Designing a minibinder against an EthD domain-containing protein

A methionine sits at the centre of the site we are looking at, offering its flexible, oily side chain from a helix of our target, an EthD domain-containing protein from Mytilinidiaceae.

The target sequence: MPGEKQRYIKLQVYVQKKDGISDEEFHKHWANIHGDECKKIPEFNKYVKRYQQFHQTPEDRELAKTVLGDETLPYDGCAEFWIENLEDFKKFRSCPGFKTIAMADAAHFIGAAPVCMVGYEWLQHGPSTF

Our starting minibinder, 73 residues long: MTPDEERLRELLERMEENYPVLAWFARILGDSNSNGGELDDADLEVLRILYDNYGEGDITFEEFIEIYRLMNR

Computed backbone of the complex, before any changes:
């Protein structure tokens, strides 16, 4: 199948665990609580076309090192958003639900200022997500 | 640059150096508000949560509120 540029912009938000909680607690809270809380926000459901969480545990980092000989990024995960444009994400991030639900919950488990990567996907191999 | 803009820049630089997570959240919160630095009860609740989780050390809650207000003037 020939390669194809995908329709949506992908925004990646790289996160680190808060000091004082375990890796297990971070990943459980993010997967099972934070994700569910974000989906309650009307603007999330309006503007975010796909949401995935990429989880990197200490075991995953060790496997990359021992099996591949590769270093990994110093992050505990990456929140991935597919959106029509950055202005839509700004509307989500600027809404009341973001501050009262998403931001307030994030304070319990995020330990560093997130950084982002934004761009587009070019599907080269495998099934389309959309 | 006005005295308020210079003060904000200095306060934000000091806060970003010492409290980068708090600075990041305050910037996002400030971007979501259009009240010219006025705070309602929901804003104060979020600011308290942010301070309680990220503001320990030599920044006071009052200083954090001042930074937030300067961002939203």
């Amino acid at each position: 199948m020939p390669g194809e540029k995908q329709r949506y912009i992908k925004l990646q938000v790289y996160v680190q665990k808060k000091d004082g909680i375990s890796d297990e607690e971070f990943h459980k809270h993010w997967a099972n609580i934070h994700g569910d809380e974000c989906k309650k926000i009307p603007e999330f459901n309006k503007y975010v076309k796909r949401y995935q969480q990429f989880h990197q545990t200490p075991e995953d980092r060790e496997l990359a090192k021992t099996v591949l000989g590769d270093e990994t990024l110093p992050y505990d995960g990456c929140a991935e958003f597919w959106i029509e444009n950055l202005e839509d994400f700004k509307k989500f991030r600027s809404c009341p639900g973001f501050k009262t639900i998403a931001m307030a919950d994030a304070a319990h488990f995020i330990g560093a200022a997130p950084v982002c990567m934004v761009g587009y996907e070019w599907l080269q191999h495998g099934p389309s997500t959309f | 640059m006005t005295p308020d803009e210079e003060r904000l820049r200095e306060l934000l630089e000091r806060m970003e150096e010492n409290y980068p997570v708090l600075a990041w959240f305050a910037r996002i919160l400030g971007d979501s508000n259009s009240n010219g630095g006025e705070l309602d009860d929901a804003d104060l609740e979020v600011l308290r949560i942010l301070y309680d989780n990220y503001g320990e050390g030599d920044i006071t809650f009052e200083e954090f509120i001042e930074i937030y207000r300067l961002m939203n003037r």

All the structures and binding outcomes here come from computation, and none from measurement.

That methionine is target M103. To one side lie the target's A104, A106, A107 and a loop running from I110 to P114; to the other, its positively charged K90, R93 and K99. The binder covers this surface with helices 2 and 3. Each variant is made from, and compared with, the best design so far, which we call the template.

We begin with I28→M in helix 2, where isoleucine touches target R93 and M103. Computed binding is about the same, so the template stays. Methionine keeps both contacts and also reaches target F98, suggesting that either hydrophobic side chain serves here.

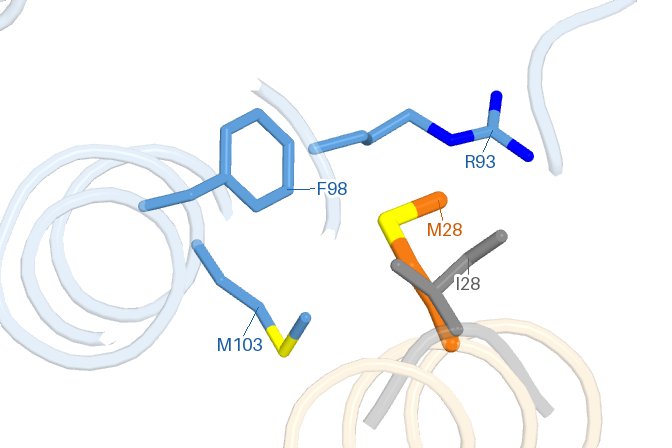
I28→M, with the old side chain gray, the new one orange, and target R93, F98 and M103 blue. In every panel, a dashed line is a polar contact in that particular model; a bond that most other predictions lack is treated as absent in the text.

Next come V21→I, W24→D, L50→D and N53→K. On the target, the valine touches A112, the tryptophan A113 and P114, and the leucine M103, while the asparagine meets A107 and hydrogen-bonds to K18. Computed binding goes down sharply, and the binder cannot be placed reliably. Carboxylates probably suit these nonpolar patches poorly, though no substitution can be blamed alone.

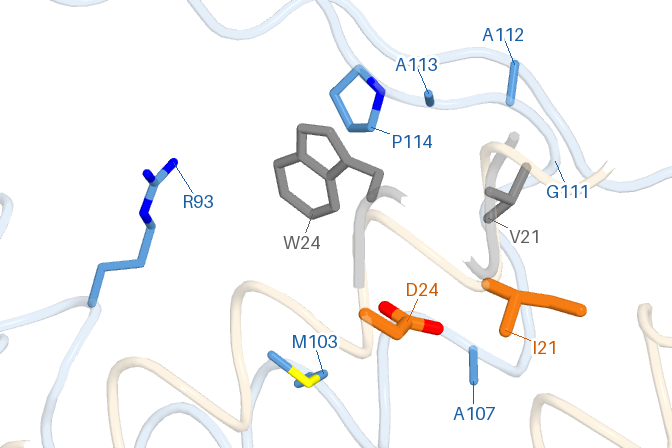
V21→I and W24→D, overlaid on the template's pose, near target M103, A112, A113 and P114.

F25→Y adds a hydroxyl to a helix 2 ring that rests against target M103 and A106. This is predicted to impair binding. Tyrosine keeps the methionine contact but loses the alanine, perhaps because its polar tip fits awkwardly in a hydrophobic space.

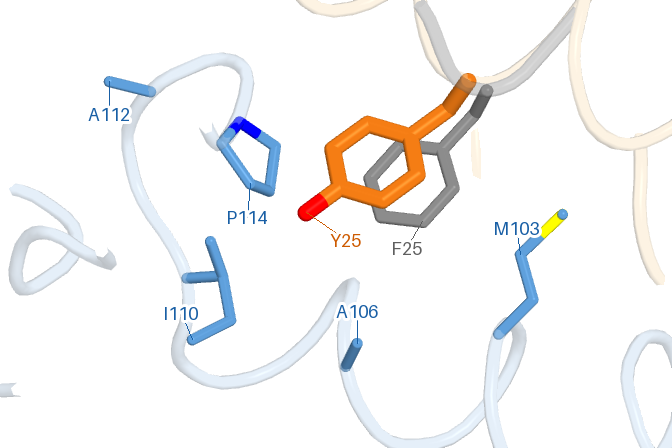
F25→Y beside target M103, A106 and I110.

Now take W24→V, L29→A, S32→W and N53→L. In that order, the original residues meet target A113 and P114; K99 and M103; S94; and K18 and A107. Predicted binding falls a long way, leaving no dependable arrangement. Shrinking hydrophobic side chains, enlarging a serine and removing a hydrogen-bonding amide could all contribute.

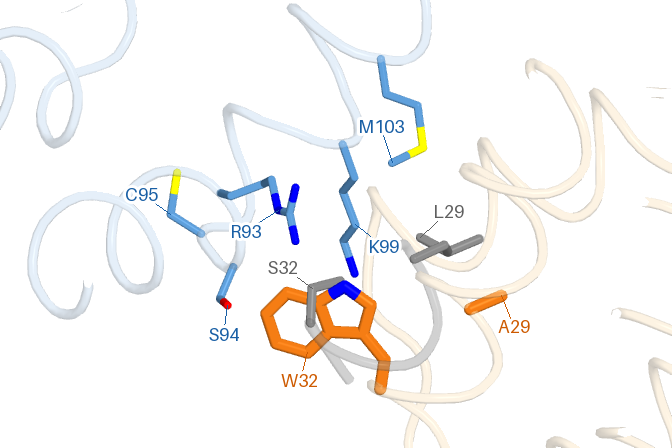
S32→W and L29→A, laid onto the template's pose, with target R93, S94, K99 and M103.

In helix 3, L50→W replaces a leucine lying against target M103. Computed binding goes up greatly, and this becomes the template. Tryptophan spans target M103, A106 and A107 and hydrogen-bonds to the M103 backbone. Small alanines likely leave room for the broad ring, whose NH can reach a backbone carbonyl.

Other binder residues adjust. W24 gains target M103, V46 gains target A104, and S32 hydrogen-bonds to the backbone of target R93. Meanwhile, binder F25 loses target A106, and binder I28 loses target R93 and M103.

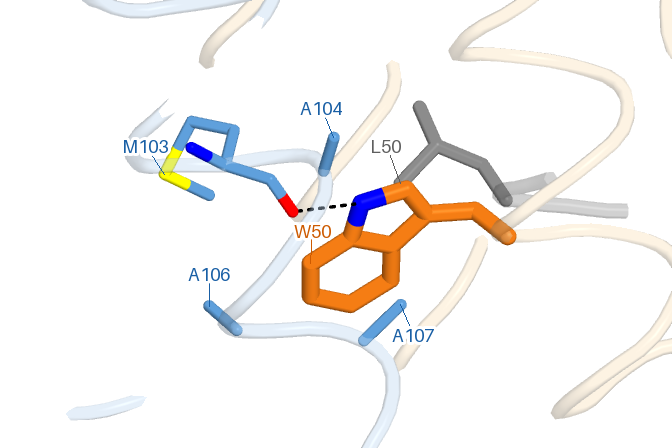
L50→W with target M103, A104, A106 and A107.

The next variant combines E17→K, V21→L, I28→M and D31→Y. The glutamate, in helix 1, has no lasting target contact; the valine touches target A112, the isoleucine now meets F98, and the aspartate grazes R93 and S94. The set is predicted to improve binding, and all four substitutions join W50 in the template.

Leucine stretches along the target loop from I110 to A113, methionine meets target R93 and M103, and tyrosine leans on target K90, while lysine finds no steady partner. Binder S32 trades its backbone hydrogen bond for one to the side chain of target R93, and binder S34 bonds to target K90. Broader coverage may explain the gain, but we cannot divide the credit.

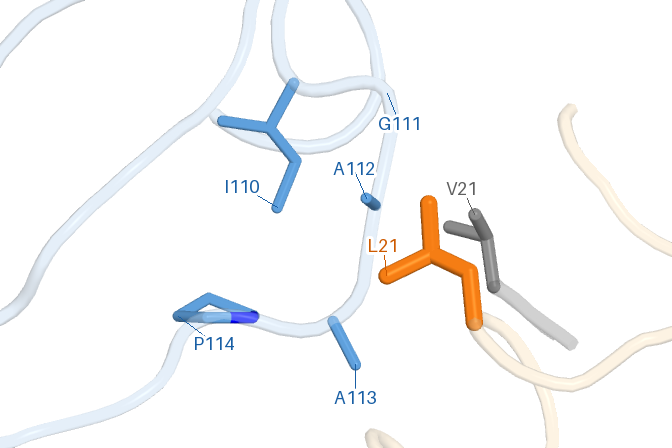
V21→L along target I110, G111, A112, A113 and P114.

Consider M28→K, A42→S, D43→F and Y54→M. On the target, the methionine touches R93 and M103, the alanine touches P96, the aspartate forms a salt bridge with K99, and the tyrosine hydrogen-bonds to the backbone of A107 and I110. Computed binding drops steeply, with no trustworthy pose. A positive charge beside arginine and the removal of polar links are both plausible causes.

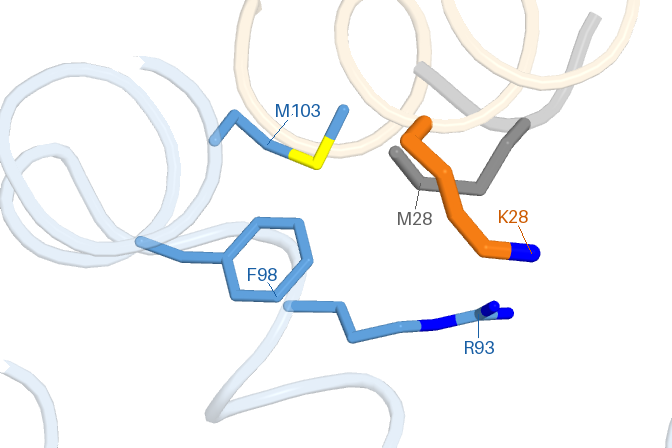
M28→K near target R93, F98 and M103.

With Y31→F, S32→G, A42→M and E45→R, we change residues that contact target K90, R93, P96 and T100, respectively. The result is a large fall in predicted binding. Phenylalanine keeps target K90 and methionine reaches both P96 and T100, but glycine only brushes S94 and arginine has no steady partner. Binder S34 also loses its hydrogen bond. Lost polar contacts may outweigh the added packing.

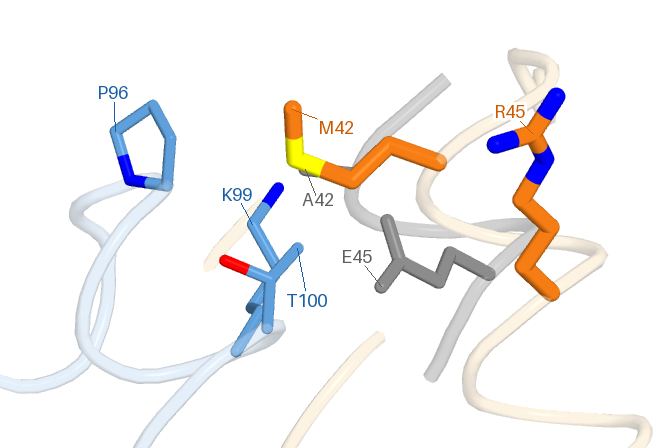
A42→M and E45→R beside target P96, K99 and T100.

A42→Q, E45→Q, I49→F and Y54→I all lie in helix 3. The first three positions touch target P96, T100 and A104, and the tyrosine bonds to the target backbone. Together they are predicted to impair binding severely, and the binder's placement becomes uncertain. Crowding against the target helix or losing the tyrosine could be responsible.

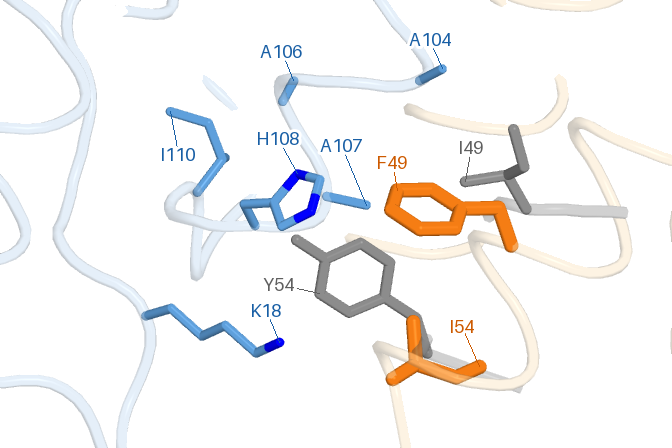
Y54→I and I49→F with target K18, A104, A107 and I110.

S32→A removes just the hydroxyl from the serine that hydrogen-bonds to target R93. Computed binding goes far down. Alanine merely skims target R93 and S94, and binder Y31 and S34 both let go of target K90. The hydroxyl seems to help organize this whole edge of the interface.

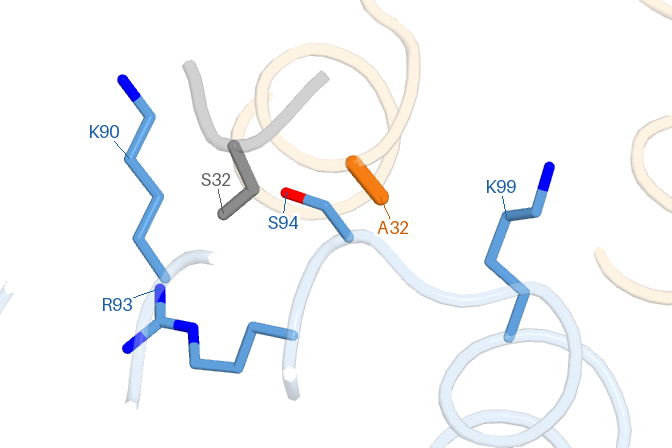
S32→A among target K90, R93, S94 and K99.

Our next set is S32→Y, V46→Y, W50→Q and N53→S. The serine, tryptophan and asparagine hydrogen-bond to target R93, M103 and K18, and the valine nestles against target K99, M103 and A104. Predicted binding suffers heavily, and no clear pose emerges. Losing the tryptophan's broad surface while adding bulk elsewhere probably spoils the fit.

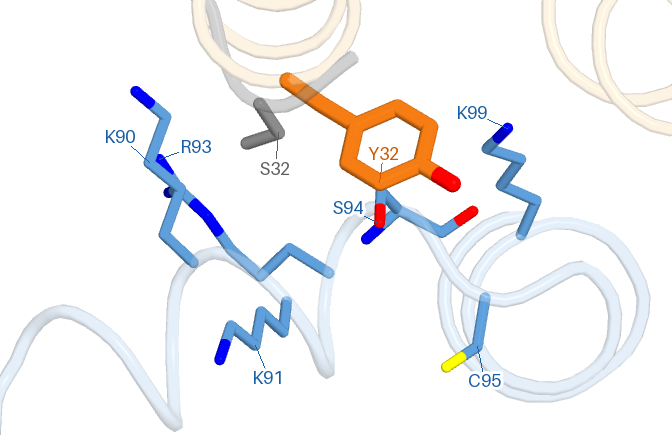
S32→Y, superimposed on the template's pose, near target K90, R93, S94 and K99.

Then we have S32→Q, D43→E, E45→S and I49→F, at positions contacting target R93, K99, T100 and A104, respectively. Computed binding goes down markedly, without a reliable structure to inspect. Glutamine can still hydrogen-bond and glutamate keeps the charge, so side-chain length may matter, although the other substitutions cloud that inference.

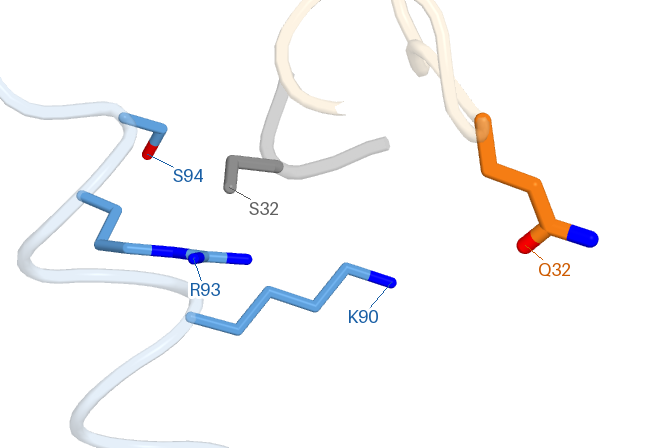
S32→Q, placed on the template's pose, with target K90, R93 and S94.

Another variant carries L29→F, S32→G, W50→H and Y54→R. The leucine touches target K99, the serine bonds to R93, and both aromatic residues bond to the target backbone. A large loss of binding is predicted, with the pose unresolved. Histidine offers less surface than tryptophan, and arginine may be repelled by target K18, but neither effect is isolated.

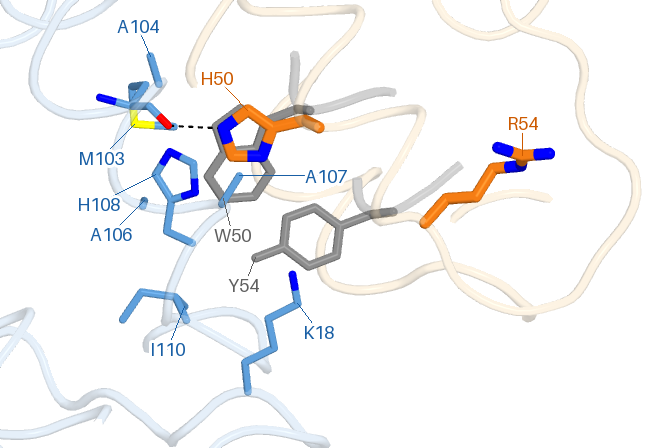
W50→H and Y54→R near target K18, M103, A107 and I110.

S32→M exchanges the serine bonded to target R93 for a longer, nonpolar residue. Computed binding goes down. The newcomer reaches target F98 and M103, while binder M28 loses target R93 and M103. The new packing may partly offset the missing hydrogen bond, which would explain a milder penalty than alanine's.

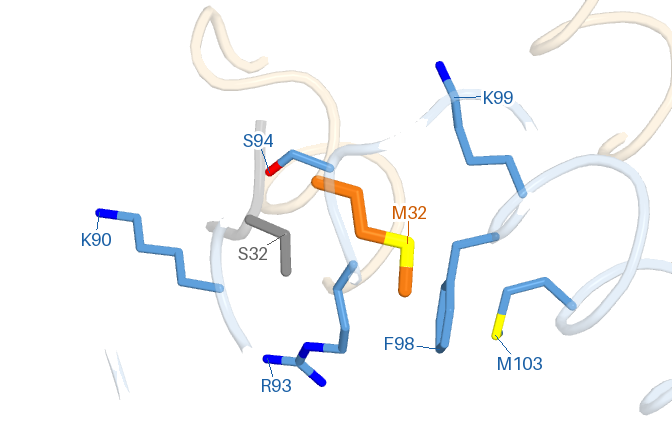
S32→M with target R93, S94, F98 and M103.

Y54→F takes away the hydroxyl that bonds to the backbone of target A107 and I110. The substitution is predicted to impair binding. The ring still touches target A107 and also meets K18, but the hydrogen bonds are gone, suggesting that ring contact alone cannot replace them.

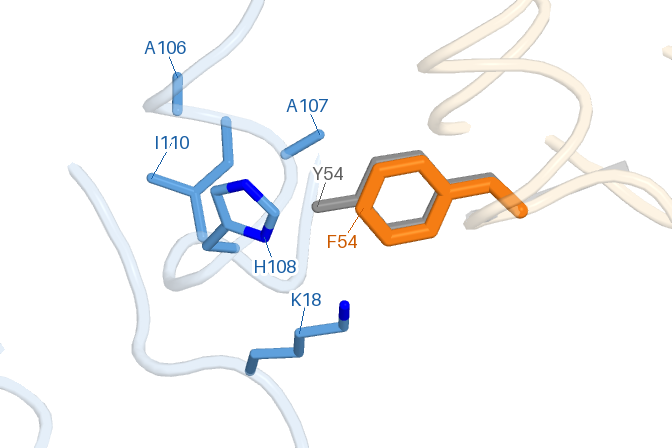
Y54→F beside target K18, A107 and I110.

Y19→Q alters a binder loop residue with no steady target contact. Computed binding goes down sharply. Glutamine makes no steady contact either, yet binder Y31 loses target K90, and binder S32 shifts from target R93 to S94. Direct contacts do not explain this; the tyrosine might support the binder's own fold.

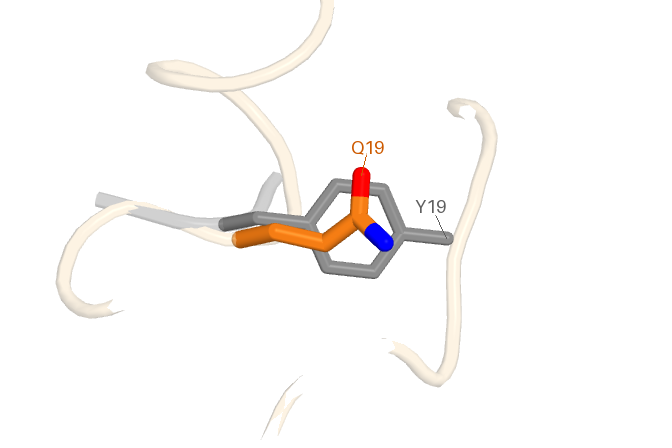
Y19→Q, with no target residue close enough to draw.

M28→E puts a negative charge where methionine touches target R93 and M103. This is predicted to impair binding greatly. Glutamate forms a salt bridge with that arginine and still touches target M103, but binder S32 and S34 lose their hydrogen bonds. The bridge probably cannot repay those losses and the cost of holding a charge against a nonpolar surface.

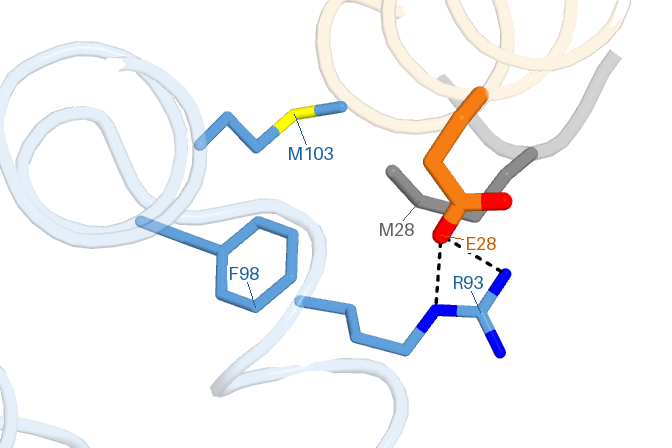
M28→E with target R93, F98 and M103.

N33→V replaces the helix 2 asparagine that hydrogen-bonds to target K99. Predicted binding falls far below the template's. Valine has no lasting target contact. Although binder K17 gains a salt bridge to target D19, binder S32 and S34 lose their hydrogen bonds, so the asparagine may help hold its neighbours in position.

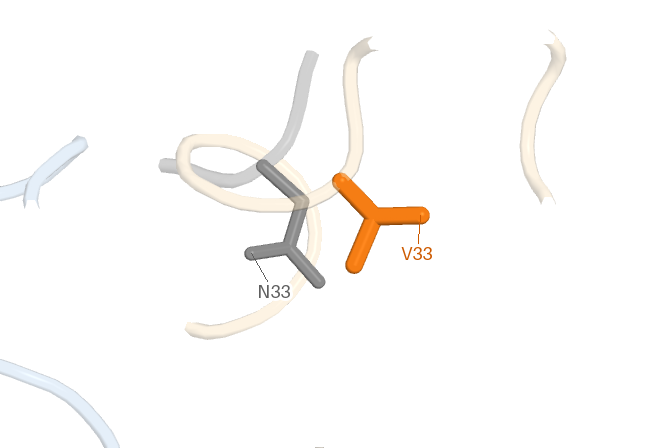
N33→V, with the old binder laid onto the new pose and no target residue near enough to show.

The best design overall carries E17→K, V21→L, I28→M, D31→Y and L50→W. Its computed binding is far better than the starting design's, and its interface is predicted with confidence.

Its sequence: MTPDEERLRELLERMEKNYPLLAWFARMLGYSNSNGGELDDADLEVLRIWYDNYGEGDITFEEFIEIYRLMNR

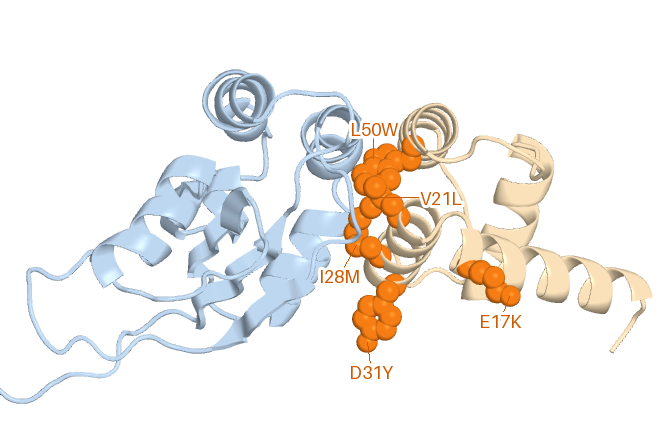
The final complex, with the target pale blue, the binder pale orange, and side chains that differ from the start as orange spheres.

So what does this target want? The predictions favor hydrophobic cover over target M103 and the nearby alanines, above all from tryptophan at binder position 50, which also bonds to the backbone. They prefer phenylalanine to tyrosine at binder position 25, but the reverse at 54, where the hydroxyl has backbone partners. Position 28 accepts isoleucine or methionine. Binder L21 and W24 cover the target loop, though neither is tested alone.

Along the target's positively charged edge, the predictions favor small hydrogen-bonding residues: binder S32 for target R93 and binder N33 for target K99, with binder S34 and D43 adding polar links. They argue against stripping the polar groups from binder positions 32, 33 and 54, placing charge at 28, or assuming that a residue outside the interface, such as binder Y19, is free to change.